# An antibody Fv against a bacterial anti-sigma factor antagonist

The starting design is an antibody Fv whose heavy and light chains sit across the helices and neighboring loops of a bacterial anti-sigma factor antagonist.

Target: MRIDTQKVGAVTVFEPHGPIIQDDAEVFGGRLDQTLRSSMGRLVLDVSGVPYLDSAGLEILADAAKSLQQTGQSLRLSGANETLRTVFDLTELAGMFDHYQDVNTAVRSFL

Starting design: VH: EVTLKESGPALVKPTQTLTLTCTFSGFTLTRPLAQVGWIRQPPGKALEWLANILPNDKKYYNPSLKNRLTISKDTSKNQVVLTMTNMDPVDTATYYCARADIHYFVVWGQGTMVTVSS VL: DIQMTQSPSSLSASVGDRVTITCLASEDVKGFLAWYQQKPGKAPKLLIYAANYLQSGVPSRFSGSGSGTDYTLTISSLQPEDFATYYCQQIYSLPLTFGGGTKVEIK

The two are predicted to dock like this:
Amino acid sequence: MRIDTQKVGAVTVFEPHGPIIQDDAEVFGGRLDQTLRSSMGRLVLDVSGVPYLDSAGLEILADAAKSLQQTGQSLRLSGANETLRTVFDLTELAGMFDHYQDVNTAVRSFL
Amino acid sequence: EVTLKESGPALVKPTQTLTLTCTFSGFTLTRPLAQVGWIRQPPGKALEWLANILPNDKKYYNPSLKNRLTISKDTSKNQVVLTMTNMDPVDTATYYCARADIHYFVVWGQGTMVTVSS
Amino acid sequence: DIQMTQSPSSLSASVGDRVTITCLASEDVKGFLAWYQQKPGKAPKLLIYAANYLQSGVPSRFSGSGSGTDYTLTISSLQPEDFATYYCQQIYSLPLTFGGGTKVEIK
């Protein structure tokens, strides 16, 4: 699974590519946790390159959102497709995340 | 290893209430996405979804049966209970419990046959 | 309610055959579709989820495809253990609904 990261000011943009399922979910989870720690939670998760999540991928997102909540922060997602939004609705998890149409809007939410 | 097992009466009389218990191991209902659902299958017929329960106690019922079904959980015992009121001979079926991930039934119990007759 | 129609209702095939089973939804299910295998006297087993993702431990001869209302399960080279009944299921909209099944028998 390919994951691109870049800085936009003080914000890290974390961009996975491909479905977050099975073994790829474990790789994604490790990289996300490491990047959340190094960025002090100033992270935008750009899911525009993610066609699908399974339950393992969703648990990683839920755990990250809970961890950020403990310090008054939130997990910021940008670019979720209709499939991902439906998955969030079907699992009752949509309210755990802050949703943005694009990366720039999500980055600006830190200002 | 995830396993589920259904238990309850094999024979029920018409108008009685059926109570089925699903006992599971290898997971708990404290994980945010671990659902347990109930599905039935009349002999020689298709599968019919009955109900799902989530760890946050959210419940989904088949609306054709909603007034007859109650699903509940006992997290400390790793059990989910289904009750179905006013049983009728048409309710004769094998009843399965299953773990659901995003409503896909990923692991099934072996099923229990319930016959409704006088 | 979203009605799921499977075809054929039964088929006969030989070991090594390519088998194709179709599932038609009465409404767009957006790829939220599963395929299950059930052998006589046994519980169903999940094969495919989200239209085309193979469940862990399922042989690669099984594949799913389709979109919208039309979905297909393919077995590329039928094996003796594949003689079973196959069910599709949509999970897009409540109530969750299953197809009527397709019985695959030995020719």

Numbering runs sequentially along each chain. Heavy L33 and I102 lie against target L58 and T91, while light F32 rests on the helix bearing target T83, T86, V87 and L90. Light Y49, A50 and Y53 gather around target Y52. Salt bridges join heavy R31 to target E59 and light K30 to target E82.

All structures and binding changes here are computed, and none has been confirmed by measurement. Each step makes one edit to the best design so far, the incumbent.

## Along the target's helices

Heavy R31, in CDR-H1, forms a salt bridge with target E59. What is R to H at position 31 likely to do to binding?

Likely nothing, by the prediction, so the incumbent stays. Histidine hydrogen-bonds to E59 and lies against it, which may make up for the lost charge pair.

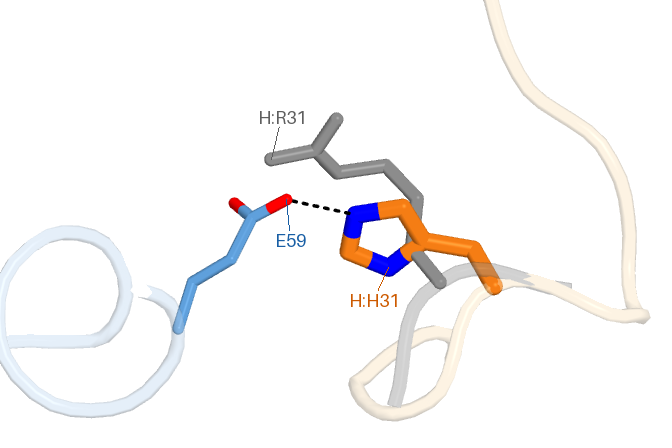
R to H at heavy position 31, with the old side chain gray, the new one orange and target E59 blue. The close-ups each come from a single predicted structure, whose polar contacts are dashed; the text goes by what most predictions agree on, which may be fewer bonds.

Light Y92, in CDR-L3, leans on target T86. Does Y to L at position 92 compromise binding relative to the incumbent?

No, it is a predicted improvement, and the edit is carried forward. Leucine only grazes target T86 and L90, so added contact does not explain the gain. Perhaps a smaller side chain is easier to accommodate beside this helix.

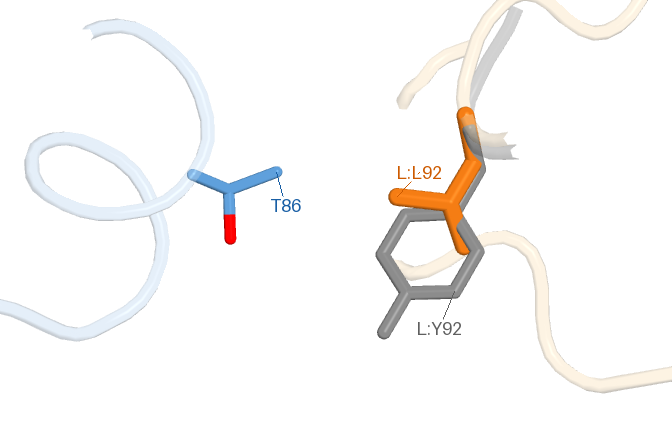
Y to L at light position 92, beside target T86.

## The light chain's first and second loops

Light Y53, in CDR-L2, lies against target P19, I21 and Y52. Suppose Y to P at position 53 is introduced. What happens to binding?

Little change is predicted, and tyrosine stays. Proline keeps target I21 and Y52 but gives up P19, and light Y49 loses its packing with target Y52. Meanwhile, heavy L54 meets target E92, and heavy H103 touches target L90 and hydrogen-bonds to its backbone. These gains and losses may cancel.

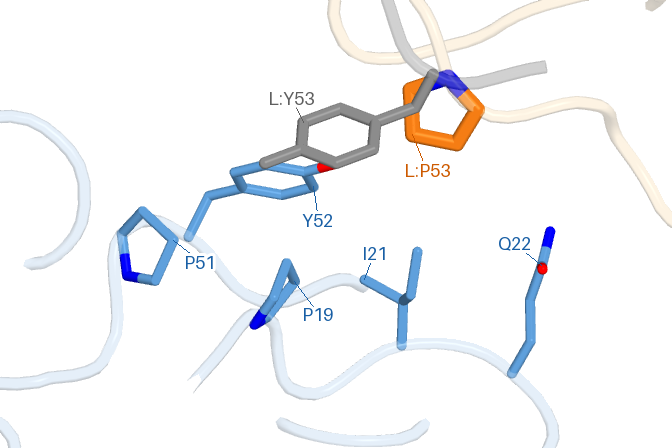
Y to P at light position 53, with target P19, I21, Q22, P51 and Y52.

Light V29, in CDR-L1, has no lasting contact with the target. How would you rate V to I at position 29: helpful, harmful or neutral?

Neutral in the prediction, so valine remains. Isoleucine does not engage the target either. Heavy I102 picks up target L90, but this conservative edit apparently alters too little to matter.

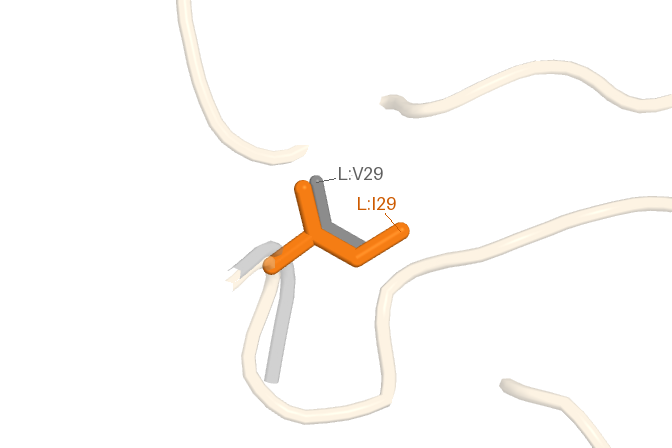
V to I at light position 29, with no target residue near enough to draw.

## CDR-H3 and the middle of the site

Heavy Y104 just brushes target Y52. Does Y to R at position 104 make this a better binder?

No, a worse one is predicted, and the edit is dropped. Arginine makes only glancing contact with target Y52, D54 and S55, with no salt bridge to D54. It may bring a poorly compensated charge, or remove a ring that supports the loop.

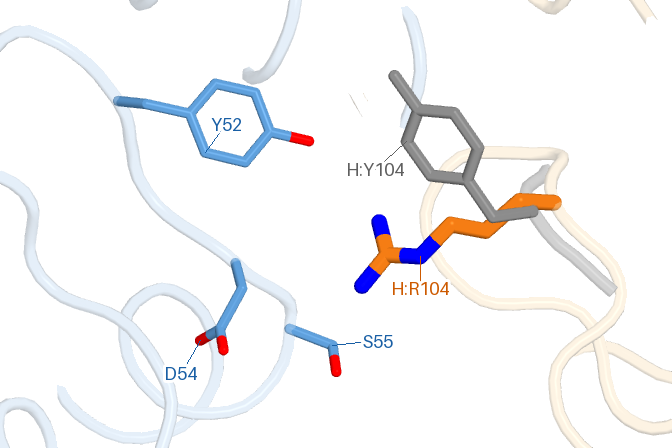
Y to R at heavy position 104, near target Y52, D54 and S55.

Heavy I102 nestles among target D54, L58, V87 and T91. What is I to Q at position 102 likely to do to binding?

Likely diminish it greatly, according to the computation, so isoleucine stays. Glutamine still reaches target L58, V87 and T91, and adds hydrogen bonds to target Y52 and the backbone of L53. Those bonds probably cannot repay the cost of moving an amide out of water into a largely nonpolar patch.

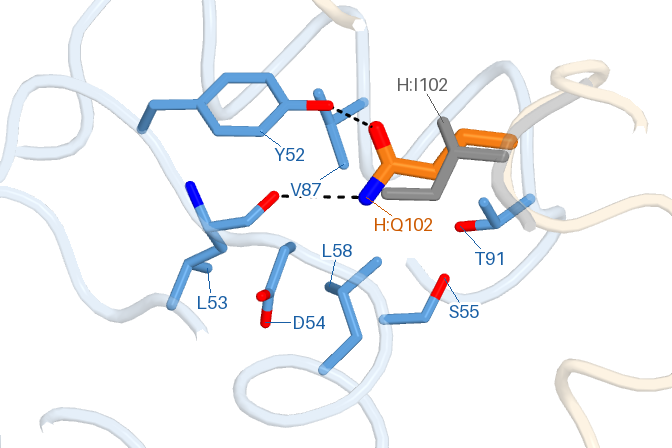
I to Q at heavy position 102, among target Y52, L53, D54, L58, V87 and T91.

Return to heavy Y104 and its faint contact with target Y52. Does Y to F at position 104 compromise binding?

No, it is predicted to match the incumbent, which is retained. Phenylalanine skims target Y52 as tyrosine does. Elsewhere, heavy R31 settles against target E59 and forms a salt bridge with D63, and heavy I102 reaches target L90. Taken with the arginine result, this suggests that the ring is useful and its hydroxyl dispensable.

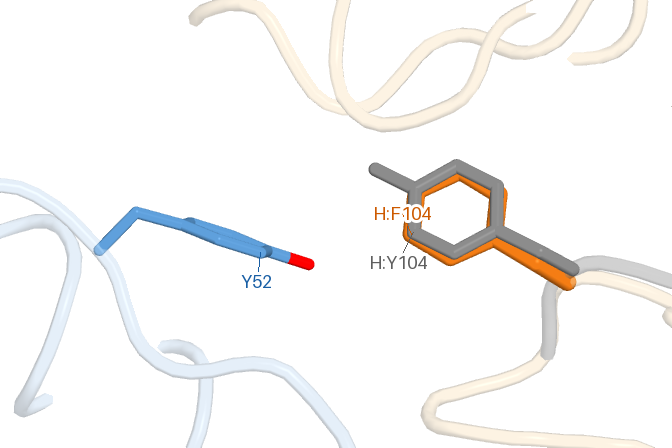
Y to F at heavy position 104, beside target Y52.

Heavy D101 sits against target S55 and hydrogen-bonds to it. Suppose we have D to Q at position 101. What happens to binding?

It is predicted to weaken, so aspartate remains. Glutamine preserves both interactions with S55, and heavy R31 gains packing against target E59, so the contacts do not account for the loss. Aspartate's shorter reach or its charge may suit the loop better.

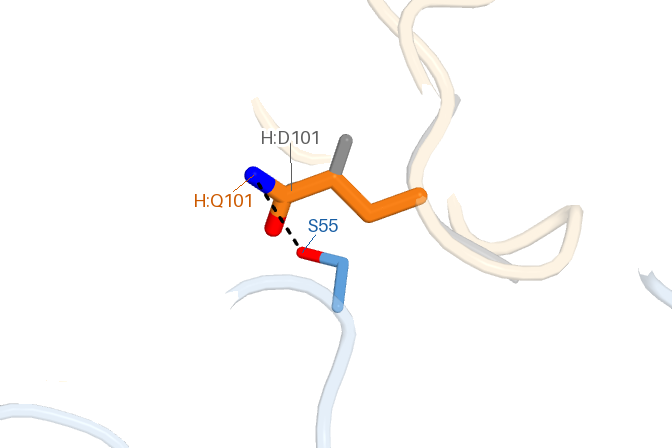
D to Q at heavy position 101, beside target S55.

## Around CDR-H1 and CDR-L2

Heavy L33 touches target S55, L58, E59, T91 and L93. Does L to W at position 33 help, hurt or come out neutral?

The predicted effect is neutral, and leucine stays. Tryptophan keeps those neighbors and adds target A62. Heavy R31 also gains a salt bridge to target D63, heavy P32 meets target L93, and light Y49 hydrogen-bonds to target D54. The surface evidently has room for a large ring, but leucine may already cover the part that matters.

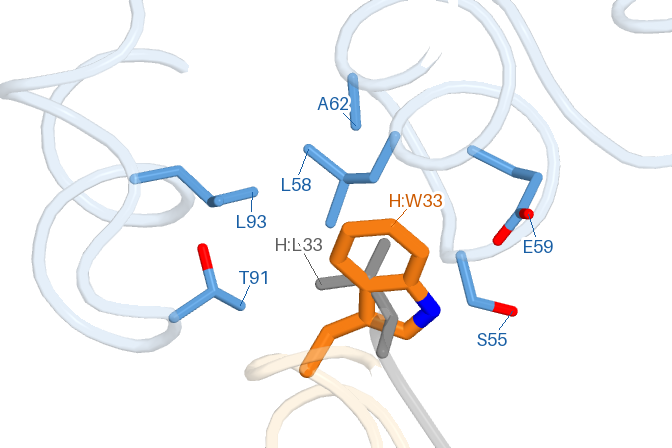
L to W at heavy position 33, with target S55, L58, E59, A62, T91 and L93.

Heavy Q35 makes no consistent contact with the target. Does Q to E at position 35 make this a better binder?

Yes, the prediction says it does, and the variant becomes the incumbent. Glutamate has no regular partner on the target either, leaving the gain unexplained by contacts. Since the side chains are nearly the same size, the added charge may influence how nearby binder loops sit.

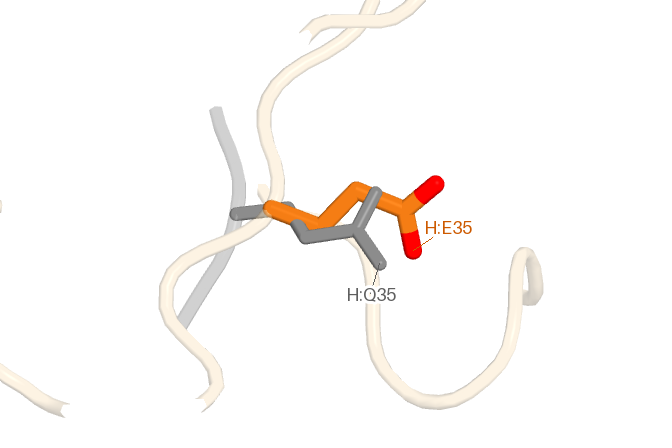
Q to E at heavy position 35, with no target residue near enough to draw.

Light N52, in CDR-L2, also lacks a stable target contact. What is N to Y at position 52 likely to do to binding?

No real change is expected, and asparagine is kept. The new tyrosine finds no lasting partner, so its extra aromatic surface presumably goes unused.

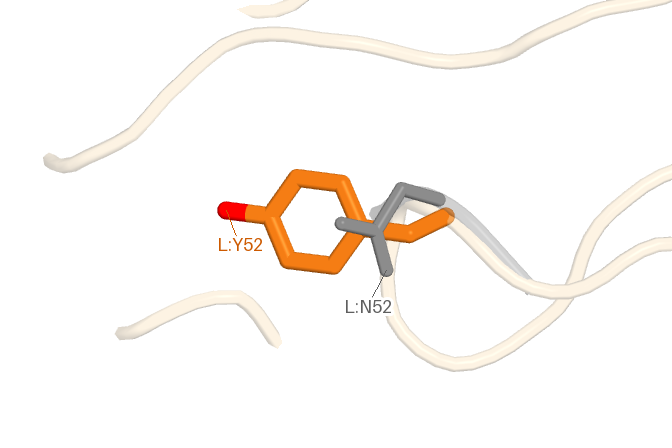
N to Y at light position 52, with no target residue in view.

## The heavy chain beside target residues 90 to 92

Consider heavy I102 again, set against target D54, L58, V87 and T91. Does I to P at position 102 compromise binding?

Yes, severely in the prediction, and the incumbent stands. Proline holds on to target L58 and T91 but loses D54 and V87. It is shorter and also restricts the backbone. Together with the glutamine result, this suggests that the position needs both nonpolar character and enough reach to fill the patch.

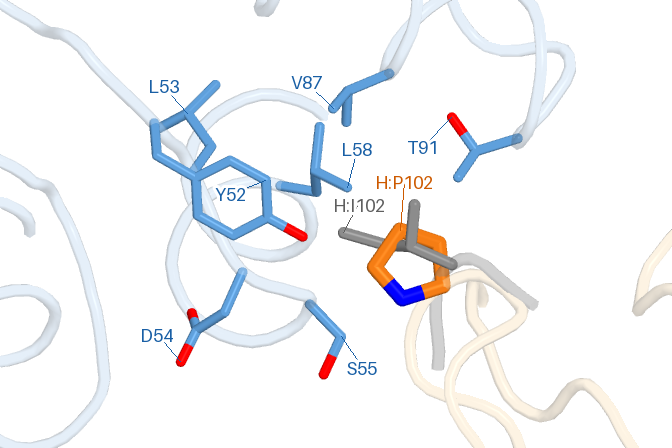
I to P at heavy position 102, among target D54, L58, V87 and T91.

Next door, heavy H103 rests on target L90. Suppose H to F at position 103 is introduced. What becomes of binding?

Hardly any change is computed, so histidine stays. Phenylalanine rests on the same leucine, and either ring seems able to supply that contact.

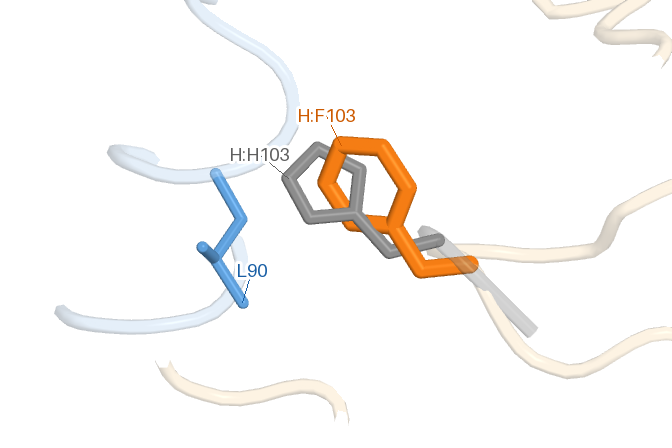
H to F at heavy position 103, beside target L90.

Heavy Y60, in CDR-H2, hydrogen-bonds to target E92. Would you call Y to F at position 60 helpful, harmful or neutral?

Neutral, as modelled, and tyrosine is retained. Without the hydroxyl the hydrogen bond disappears, and the ring only skirts E92. That bond probably contributes little, perhaps because water can satisfy the glutamate equally well.

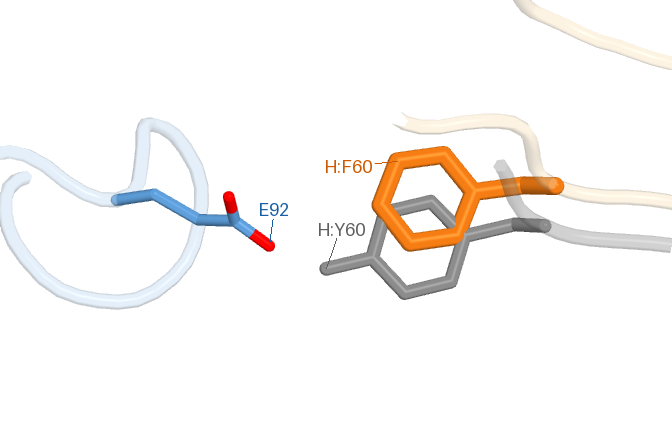
Y to F at heavy position 60, beside target E92.

## Within CDR-H2 and CDR-H1

Heavy P55, in CDR-H2, has no persistent contact with the target. Does P to G at position 55 make this a better binder?

Yes, predicted binding improves, and glycine is carried forward. It makes no regular target contact itself, but the interface shifts. Heavy R31 gains a salt bridge to target D63, the backbone of heavy L33 hydrogen-bonds to target E59, and heavy I102 meets target S55. Heavy Y60 loses its hydrogen bond to target E92. Replacing rigid proline with flexible glycine may let the heavy loops settle more favorably.

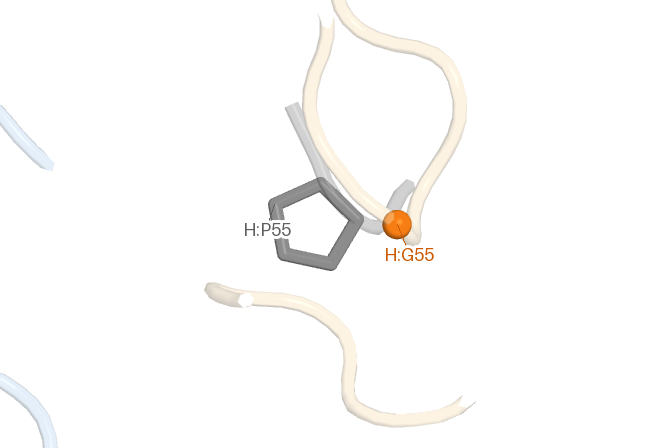
P to G at heavy position 55, with the old binder laid onto the new pose and no target residue near enough to draw.

Heavy A34, in CDR-H1, scarcely reaches target E59. What is A to H at position 34 likely to do to binding?

Likely nothing, in the computed comparison, so alanine stays. Histidine still only brushes E59, although heavy L33 gains contact with target L93. The larger side chain apparently adds little of its own.

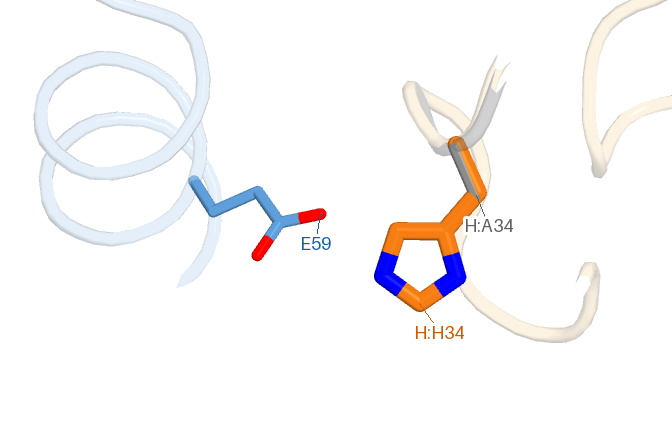
A to H at heavy position 34, near target E59.

## The interface as a whole

The best design in this ranked series combines Y to L at light position 92, Q to E at heavy position 35 and P to G at heavy position 55. It is predicted to bind far better than the start, and its interface is modelled with confidence.

Final design: VH: EVTLKESGPALVKPTQTLTLTCTFSGFTLTRPLAEVGWIRQPPGKALEWLANILGNDKKYYNPSLKNRLTISKDTSKNQVVLTMTNMDPVDTATYYCARADIHYFVVWGQGTMVTVSS VL: DIQMTQSPSSLSASVGDRVTITCLASEDVKGFLAWYQQKPGKAPKLLIYAANYLQSGVPSRFSGSGSGTDYTLTISSLQPEDFATYYCQQILSLPLTFGGGTKVEIK

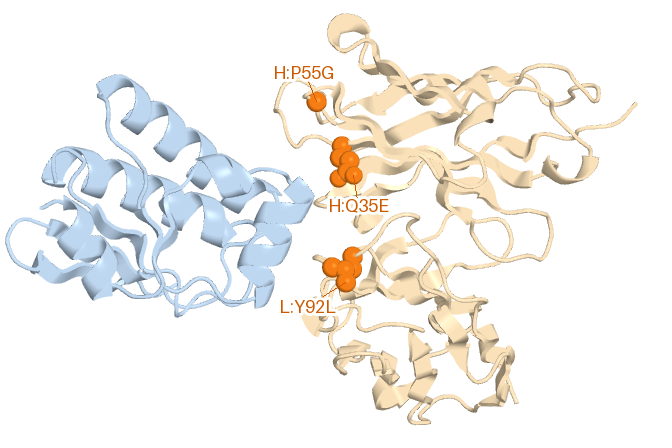
The whole final complex, with the target pale blue, the binder pale orange and the side chains that differ from the start as orange spheres.

What does this target want from a binder? The predictions most strongly favor a substantial nonpolar side chain, here isoleucine, at heavy 102 against target L58 and T91. They favor an aromatic ring at heavy 104 and aspartate at heavy 101, hydrogen-bonded to target S55 despite the like charge of target D54 nearby. Heavy 33 accepts either leucine or tryptophan against target L58 and E59.

Around that center, the favored design lays light F32 along the target helix from T83 to L90, and light Y49, A50 and Y53 around target Y52. Basic side chains meet the target's acids: heavy R31 pairs with E59 and D63, heavy K58 with E92, and light K30 with E82. Of these basic positions only heavy 31 is varied, and histidine does about as well there.

Away from the close contacts, the predictions favor leucine at light 92, glutamate at heavy 35 and glycine at heavy 55, while extra bulk at heavy 33, heavy 34 or light 52 brings no clear benefit. They argue against glutamine at heavy 101, arginine at heavy 104 and, above all, glutamine or proline at heavy 102.